# Side-chain edits in a minibinder against a Pseudomonadota acyltransferase

Target sequence: MQISRSAKLDLTNPRGIHIGDRTLVSFDAAILSHDFVGNRHLDTWIGANCFIGARVVIMPGVRVGDHSVIGAGSVVTRDIPAHSLAMGNPARVVREGIMTARWGIMDPRVLAREGLVLPGTAQPS

Starting binder: GEGEEREELIILILLMLLMQYFEFREMMKEQSSEYRKTIKFFKRYGGPDSKEILRELIREYRDVLRQYRDFKREIRRNFREAIRLLRQQ

This is the structural model for those sequences.
């Protein structure tokens, strides 16, 4: 797991922030776990092998699935499925079925061999 | 059609790899600068009790540099593969 020193994890509820292995959180990203409007702590989950782009804001209570890439400057207000590229404010899934290496690095090799392998259809080796 | 959609996806992957590279490079510049400043501080102003802290900091700095090298290598590999796939279109 690689987290930029300038990333802002919510210090008012740090135990509510969960980040999976081999995920990268880029500079000035903010990962929130306290809903100040509703004055409550909400667990925020980011999966493994994700790339959280620079200056992304992850709203409290959001779940980002494994192998997902959140484009820089996005504001994530809703859950993002695994294997998804999302961007915008509010963030929208712009591509499904992506693959990533560690740190959420985009991986084209699956596309070259057998086409896109969708989540939930992968077979154990 | 399907060929055009595949080509567009490959181009998107190339753009994302480029953006991922630049974002990680900026992270590395910041982290490297902070490690160098902290190591310099303990070398100049640390007493005998700071020797263990200094060793740990240097080890961490070297690990950060190794991770950066590994990240660049993986980006280049994936970038070349994406270009290869695009040329087969």
């Amino acid at each position: 797991m690689q987290i930029s020193r300038s990333a802002k994890l919510d210090l008012t509820n740090p135990r509510g922030i969960h980040i999976g292995d081999r995920t990268l959180v880029s500079f000035d990203a903010a990962i929130l776990s306290h809903d100040f409007v509703g004055n409550r702590h909400l667990d925020t989950w980011i999966g493994a092998n994700c790339f959280i782009g620079a200056r992304v804001v992850i709203m409290p209570g959001v779940r980002v699935g494994d192998h997902s890439v959140i484009g820089a400057g996005s504001v994530v207000t809703r859950d993002i499925p695994a294997h998804s590229l999302a961007m915008g404010n509010p963030a929208r899934v712009v591509r499904e079925g992506i693959m990533t290496a560690r740190w959420g690095i985009m991986d084209p090799r699956v596309l070259a061999r057998e086409g896109l392998v969708l989540p939930g259809t992968a077979q154990p080796s | 059609g399907e060929g055009e959609e595949r080509e567009e996806l490959i181009i998107l992957i190339l753009l994302m790899l480029l953006m991922q590279y630049f974002e990680f490079r900026e992270m590395m510049k910041e982290q490297s600068s902070e490690y160098r400043k902290t190591i310099k501080f303990f070398k100049r102003y640390g007493g005998p009790d700071s020797k263990e802290i200094l060793r740990e900091l240097i080890r961490e700095y070297r690990d950060v540099l190794r991770q950066y090298r590994d990240f660049k290598r993986e980006i280049r590999r994936n970038f070349r593969e994406a270009i290869r796939l695009l040329r087969q279109q």

The binder laid two helices across the acyltransferase. Helix 1 ran from target Arg95 and Leu111, past Met106 and Phe51, to Phe27 and Arg5, while helix 2 followed the target segment from Arg102 to Pro108. All structures and effects described here are computed predictions, plausible but untested by experiment. Each step edited the best design so far, called the incumbent.

## The central contacts and the Trp103 edge

In step 1, L9M, Q20K and E74I left a much weaker predicted binder, with no reliable placement. Binder Leu9 had touched target Arg95 and Leu111, Gln20 had hydrogen-bonded to the target backbone at Gly104 and Met106, and Glu74 had paired with target Arg102. Losing these polar interactions may have been costly, but no edit was isolated.

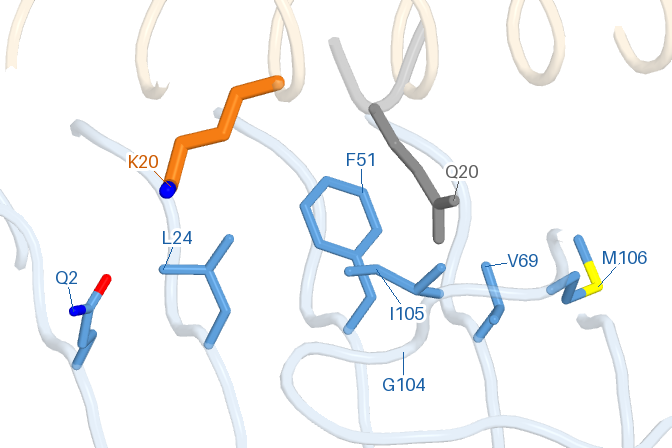
Q20K near target Phe51, Gly104 and Met106, with the old side chain gray, the new one orange and target residues blue. Throughout, dashed lines are the polar contacts of just the one model drawn; a bond that most other predictions lack is treated as absent in the text.

Carrying E30S and F71Y in step 2, the binder was severely impaired in modelled binding, and its position was uncertain. Binder Glu30 had only grazed the target, whereas Phe71 had rested against target Trp103 and Ile105, a nonpolar setting that may not accommodate a hydroxyl.

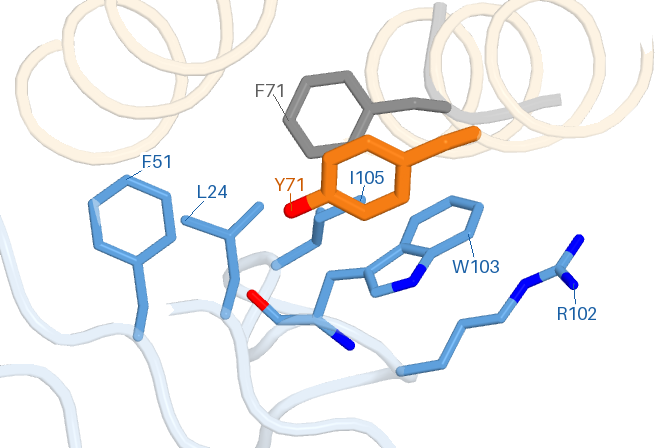
F71Y laid onto the earlier pose, near target Trp103 and Ile105.

In step 3, the Q67F form was predicted to outperform the incumbent and replaced it. Binder Gln67 had scarcely reached target Trp103, but phenylalanine lay against Gln2, Leu24 and Trp103. The ring presumably covered enough nonpolar surface to outweigh losses elsewhere, including binder Asn78's hydrogen bond to target Arg109.

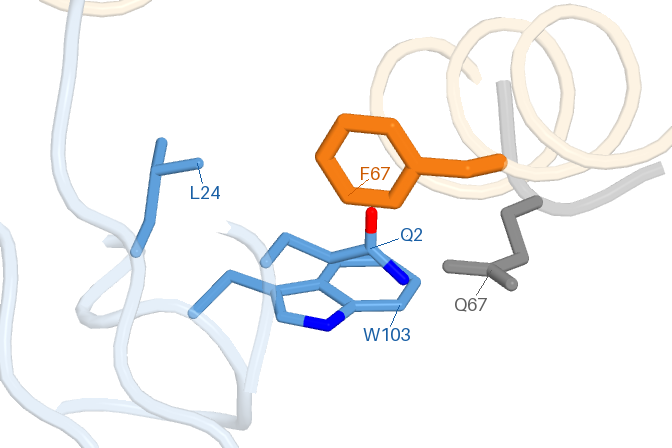
Q67F with target Gln2, Leu24 and Trp103.

## The nonpolar patches along helix 1

Step 4 modelled L12S, M27N and R77W, which appeared to impair binding greatly and gave no dependable pose. Binder Leu12 had contacted target Leu85 and Arg95, Met27 had met target Leu24 and Phe27, and Arg77 had lain near target Arg109. The small polar replacements probably gave up hydrophobic contact.

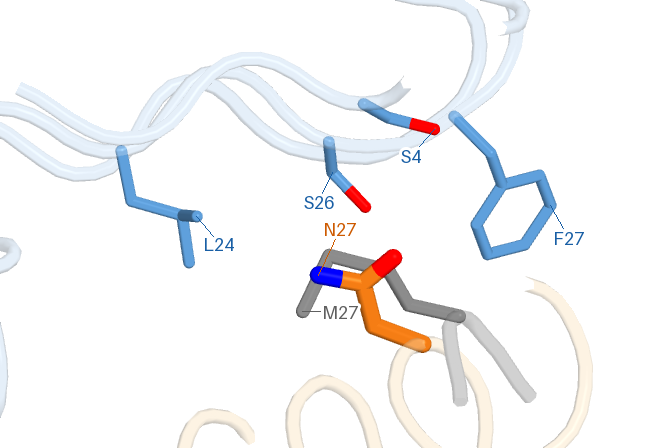
M27N laid onto the earlier pose, near target Leu24 and Phe27.

In step 5, L12D and A82I left a far weaker binder in the model, again without a trustworthy pose. Aspartate may have been unwelcome beside target Leu85, despite nearby Arg95. Isoleucine could also have crowded target Pro108, which binder Ala82 had touched.

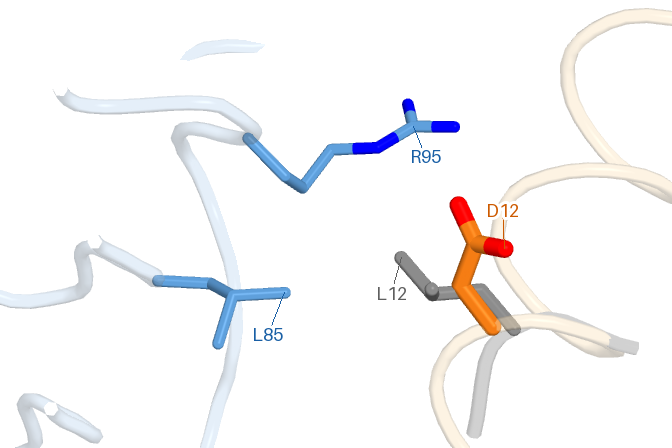
L12D laid onto the earlier pose, near target Leu85 and Arg95.

## The Arg5 and Pro108 flanks

With L57E and N78S in step 6, the binder was improved in predicted binding and became the incumbent. Binder Leu57 had lacked a steady partner, whereas glutamate formed a salt bridge with target Arg5. Binder Ser78 kept asparagine's hydrogen bond to the target Met106 backbone but no longer touched Pro108. The new charge pair plausibly helped, although the edits were not separated.

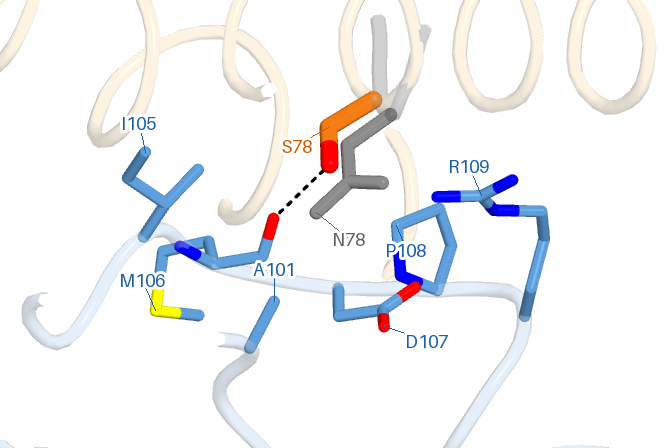
N78S near target Met106, Pro108 and Arg109.

In step 7, the L9K, I13L and E81S form was computed to perform far worse than the incumbent. Binder position 9 lost target Leu111, position 13 exchanged target Met106 and Pro108 for Arg95 and Leu111, and position 81 left target Pro108 and Arg109. The binder shifted, breaking its salt bridges to target Arg5.

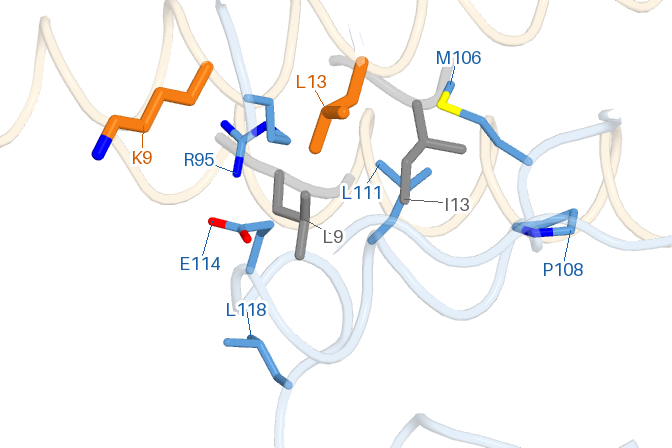
I13L and L9K near target Arg95, Met106, Pro108 and Leu111.

Step 8 modelled L9E and E34S, which appeared to leave binding essentially unaffected, so neither was kept. Binder Glu9 retained the contact with target Leu111 and paired with Arg95. Binder Ser34 turned a glancing contact with target Arg5 into a hydrogen bond. The loss of binder Glu60's salt bridge to that arginine may have offset these gains.

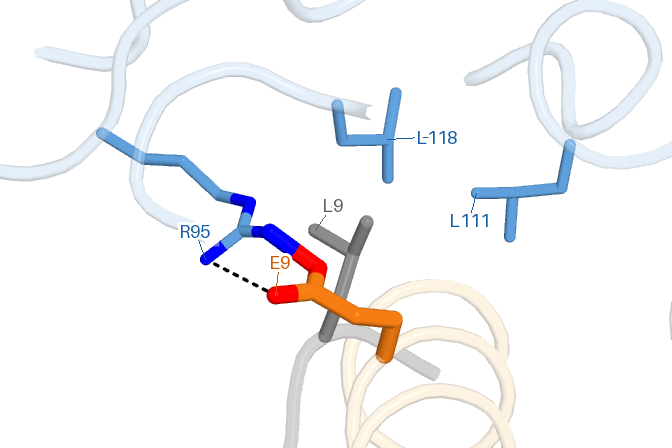
L9E with target Arg95 and Leu111.

## The Ala54 backbone and neighbouring loops

In step 9, E23F, F71I and R77D left a much weaker predicted binder that could not be placed reliably. Binder Glu23 had hydrogen-bonded to target Ser26 and the Ala54 backbone, which a phenyl ring cannot do. The edits also removed the binder's ring against target Leu24, Trp103 and Ile105 and reversed a charge near target Arg109, so the cause remained unresolved.

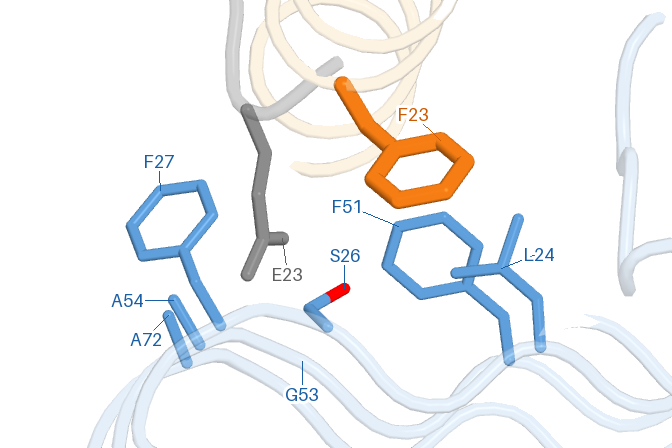
E23F near target Ser26, Phe51 and Ala54.

Carrying E30A, Q31I and R84P in step 10, the binder was impaired in modelled binding. Binder Gln31 had touched target Ser4 and hydrogen-bonded to the Arg5 backbone, while isoleucine merely brushed Ser4. Alanine gave up only marginal contacts. Binder position 84 had no steady partner either way, but proline may have disturbed helix 2.

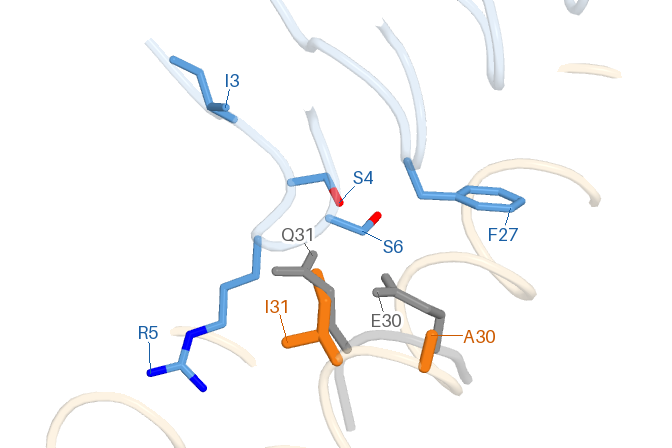
Q31I and E30A near target Ser4, Arg5 and Phe27.

In step 11, the E23M and R77W form was predicted to perform far worse than the incumbent. Binder Met23 still met target Phe51 and Gly53 but lacked glutamate's hydrogen bonds to Ser26 and Ala54. Binder Trp77 leaned on target Arg109, removing a like-charge pairing. The missing hydrogen bonds were a likely cause, though tryptophan could not be excluded.

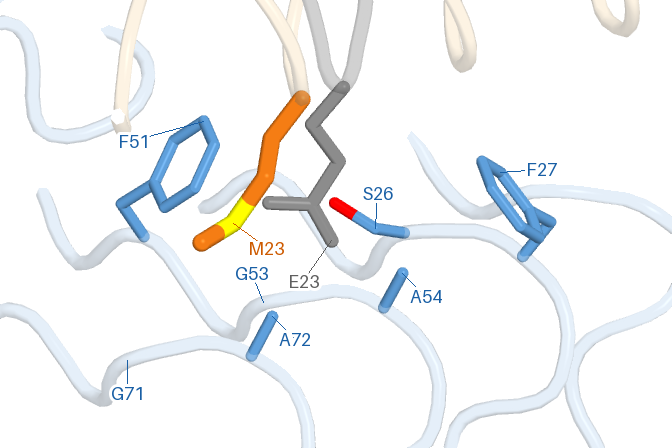
E23M near target Ser26, Phe51, Gly53 and Ala54.

Step 12 modelled R6A, E23Q and D70E, which appeared to make little difference to binding and were not retained. Binder Gln23 lost the bond to target Ser26 but kept the one to the Ala54 backbone, suggesting that hydrogen bonding mattered more here than charge. Binder Glu70 stayed against target Trp103 and added a salt bridge to Arg102, while Ala6 shed only a faint contact.

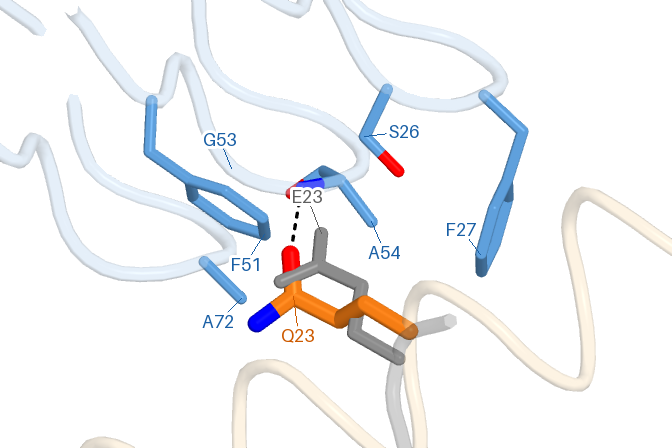
E23Q near target Ser26, Phe51 and Ala54.

## The Met106 backbone

In step 13, Q20D and E74I left a far weaker computed binder with no credible pose. Aspartate is shorter than binder Gln20 and lacks its amide donor, so it probably could not reproduce the bonds to the target Gly104 and Met106 backbone. As in step 1, however, the salt bridge to target Arg102 was removed simultaneously.

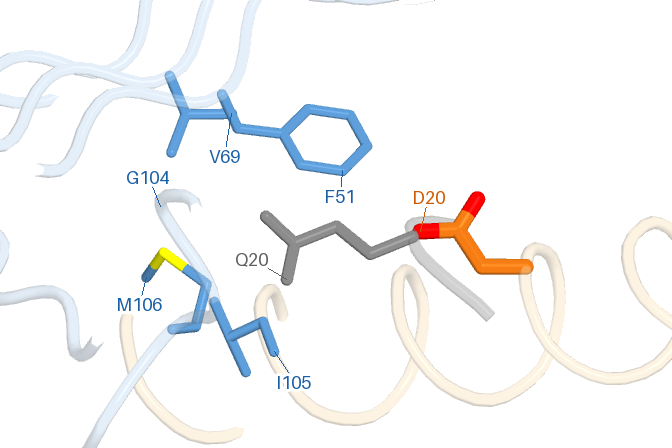
Q20D laid onto the earlier pose, near target Gly104, Ile105 and Met106.

With S78L alone in step 14, the binder was greatly impaired in predicted binding. Leucine touched target Pro108 but could not replace serine's hydrogen bond to the Met106 backbone. The pose shifted, and binder Leu9, Leu12 and Ile13 lost contacts. Since asparagine had also made that bond, the position seemed to need a compact polar group.

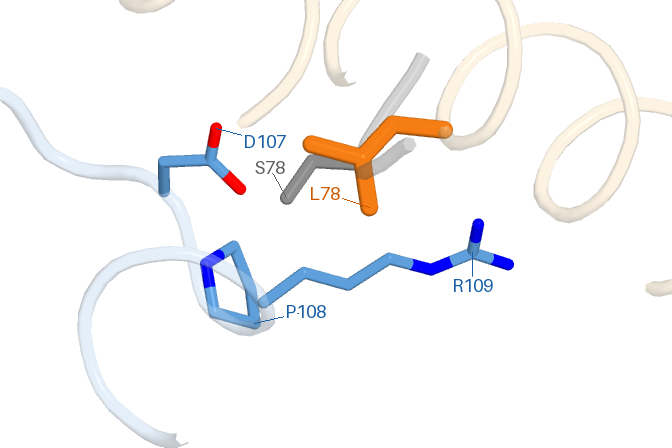
S78L near target Asp107, Pro108 and Arg109, with the old binder laid onto the new pose.

## The Phe27 loop and the interface rim

In step 15, the L12F, E23D and E30R form was predicted to perform better than the incumbent and succeeded it. Binder Phe12 kept target Arg95 and regained Leu85, a contact lost in step 6. Binder Asp23 preserved the hydrogen bonds to target Ser26 and Ala54. Unlike the loosely engaged glutamate, binder Arg30 lay against target Phe27 and paired with Asp28, despite nearby Arg55. Any of these edits may have contributed.

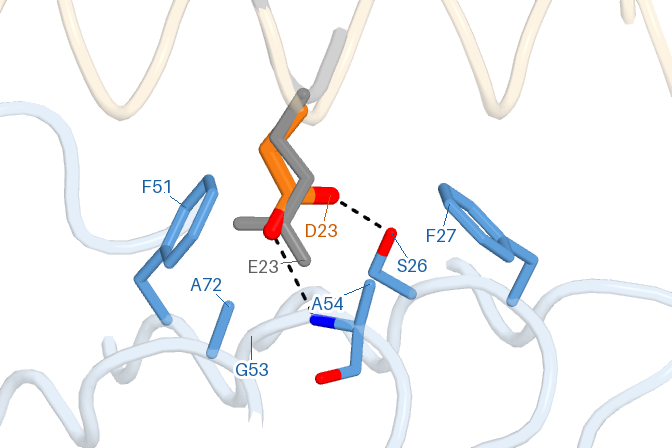
E23D near target Ser26, Phe51 and Ala54.

Step 16 modelled L17E, R30K and F67L, which appeared to impair binding severely. Binder Glu17 still touched target Met106, but set a charge against nonpolar surface. Binder Lys30 kept target Phe27 and lost the Asp28 salt bridge, while Leu67 kept target Gln2 and Trp103 but lost Leu24. These costs may have accumulated.

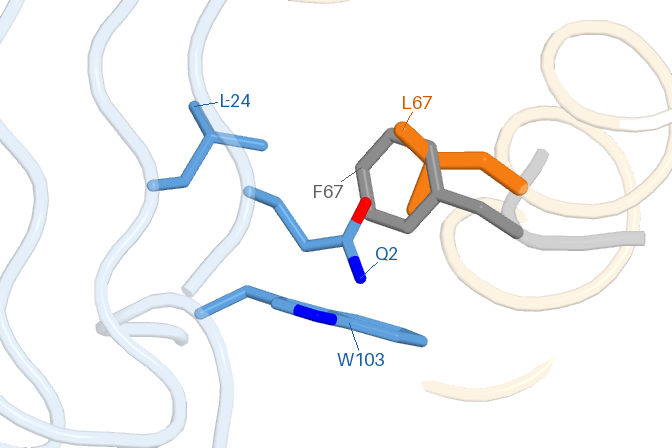
F67L with target Gln2, Leu24 and Trp103.

In step 17, E60P and R77E left a weaker predicted binder. Binder position 77, by then without a steady partner, gained a salt bridge to target Arg109. However, binder positions 57 and 60 both lost their pairing with target Arg5, and proline may also have distorted helix 2.

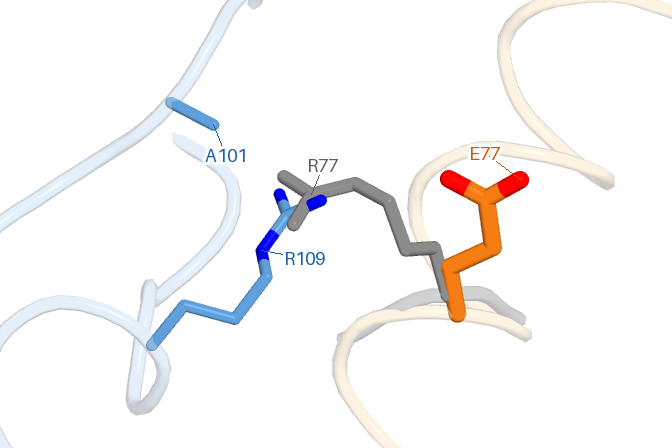
R77E with target Ala101 and Arg109.

Carrying E26P and R30N in step 18, the binder was heavily impaired in modelled binding. Binder Glu26 and Arg30 had both rested on target Phe27, with Arg30 also bridging to Asp28. Neither replacement held a steady contact, and the pose shifted, perhaps partly because proline disrupted helix 1.

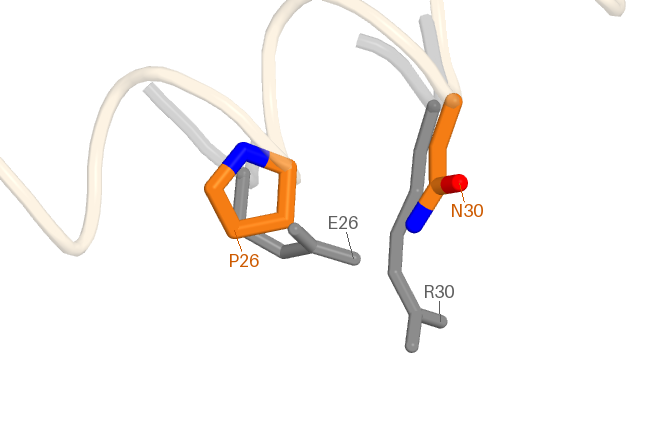
R30N and E26P, with the old binder laid onto the new pose and no target residue close enough to draw.

## The resulting interface

The best design came from step 15 and carried L12F, E23D, E30R, L57E, Q67F and N78S. It was predicted to bind far better than the starting binder, with a confidently modelled interface.

Final binder: GEGEEREELIIFILLMLLMQYFDFREMMKRQSSEYRKTIKFFKRYGGPDSKEILREEIREYRDVLRFYRDFKREIRRSFREAIRLLRQQ

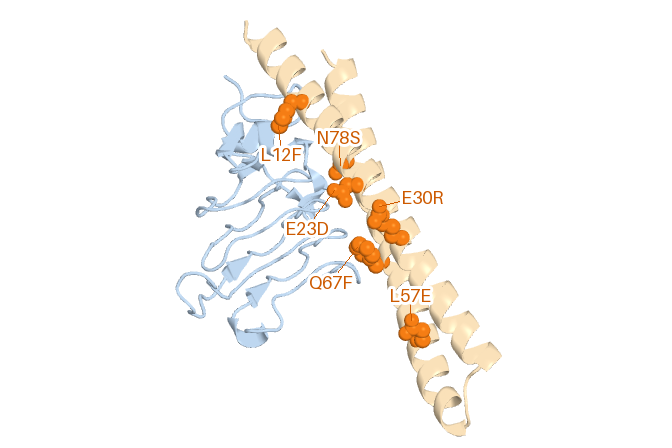
The final complex, with the target pale blue, the binder pale orange and side chains differing from the start as orange spheres.

The predictions favored binder side chains that hydrogen-bond to the target backbone: Gln20 to Gly104 and Met106, Ser78 to Met106, Gln31 to Arg5, and an acid or amide at position 23 to Ala54. Around these, they favored nonpolar cover, with binder Phe67 and Phe71 at target Trp103, Phe12 at target Leu85, Met27 at target Leu24 and Phe27, and Ile13 and Leu17 at target Met106. At the rim, they favored complementary charges, with binder Glu57 and Glu60 facing target Arg5, Glu74 facing target Arg102, and Arg30 facing target Asp28.

The models argued against nonpolar replacements for the backbone-bonding residues, small polar residues on the hydrophobic patches, and prolines within the helices. An added salt bridge did not guarantee a predicted gain. Only Q67F and S78L were tested alone, so the other preferences remain inferences from combined edits.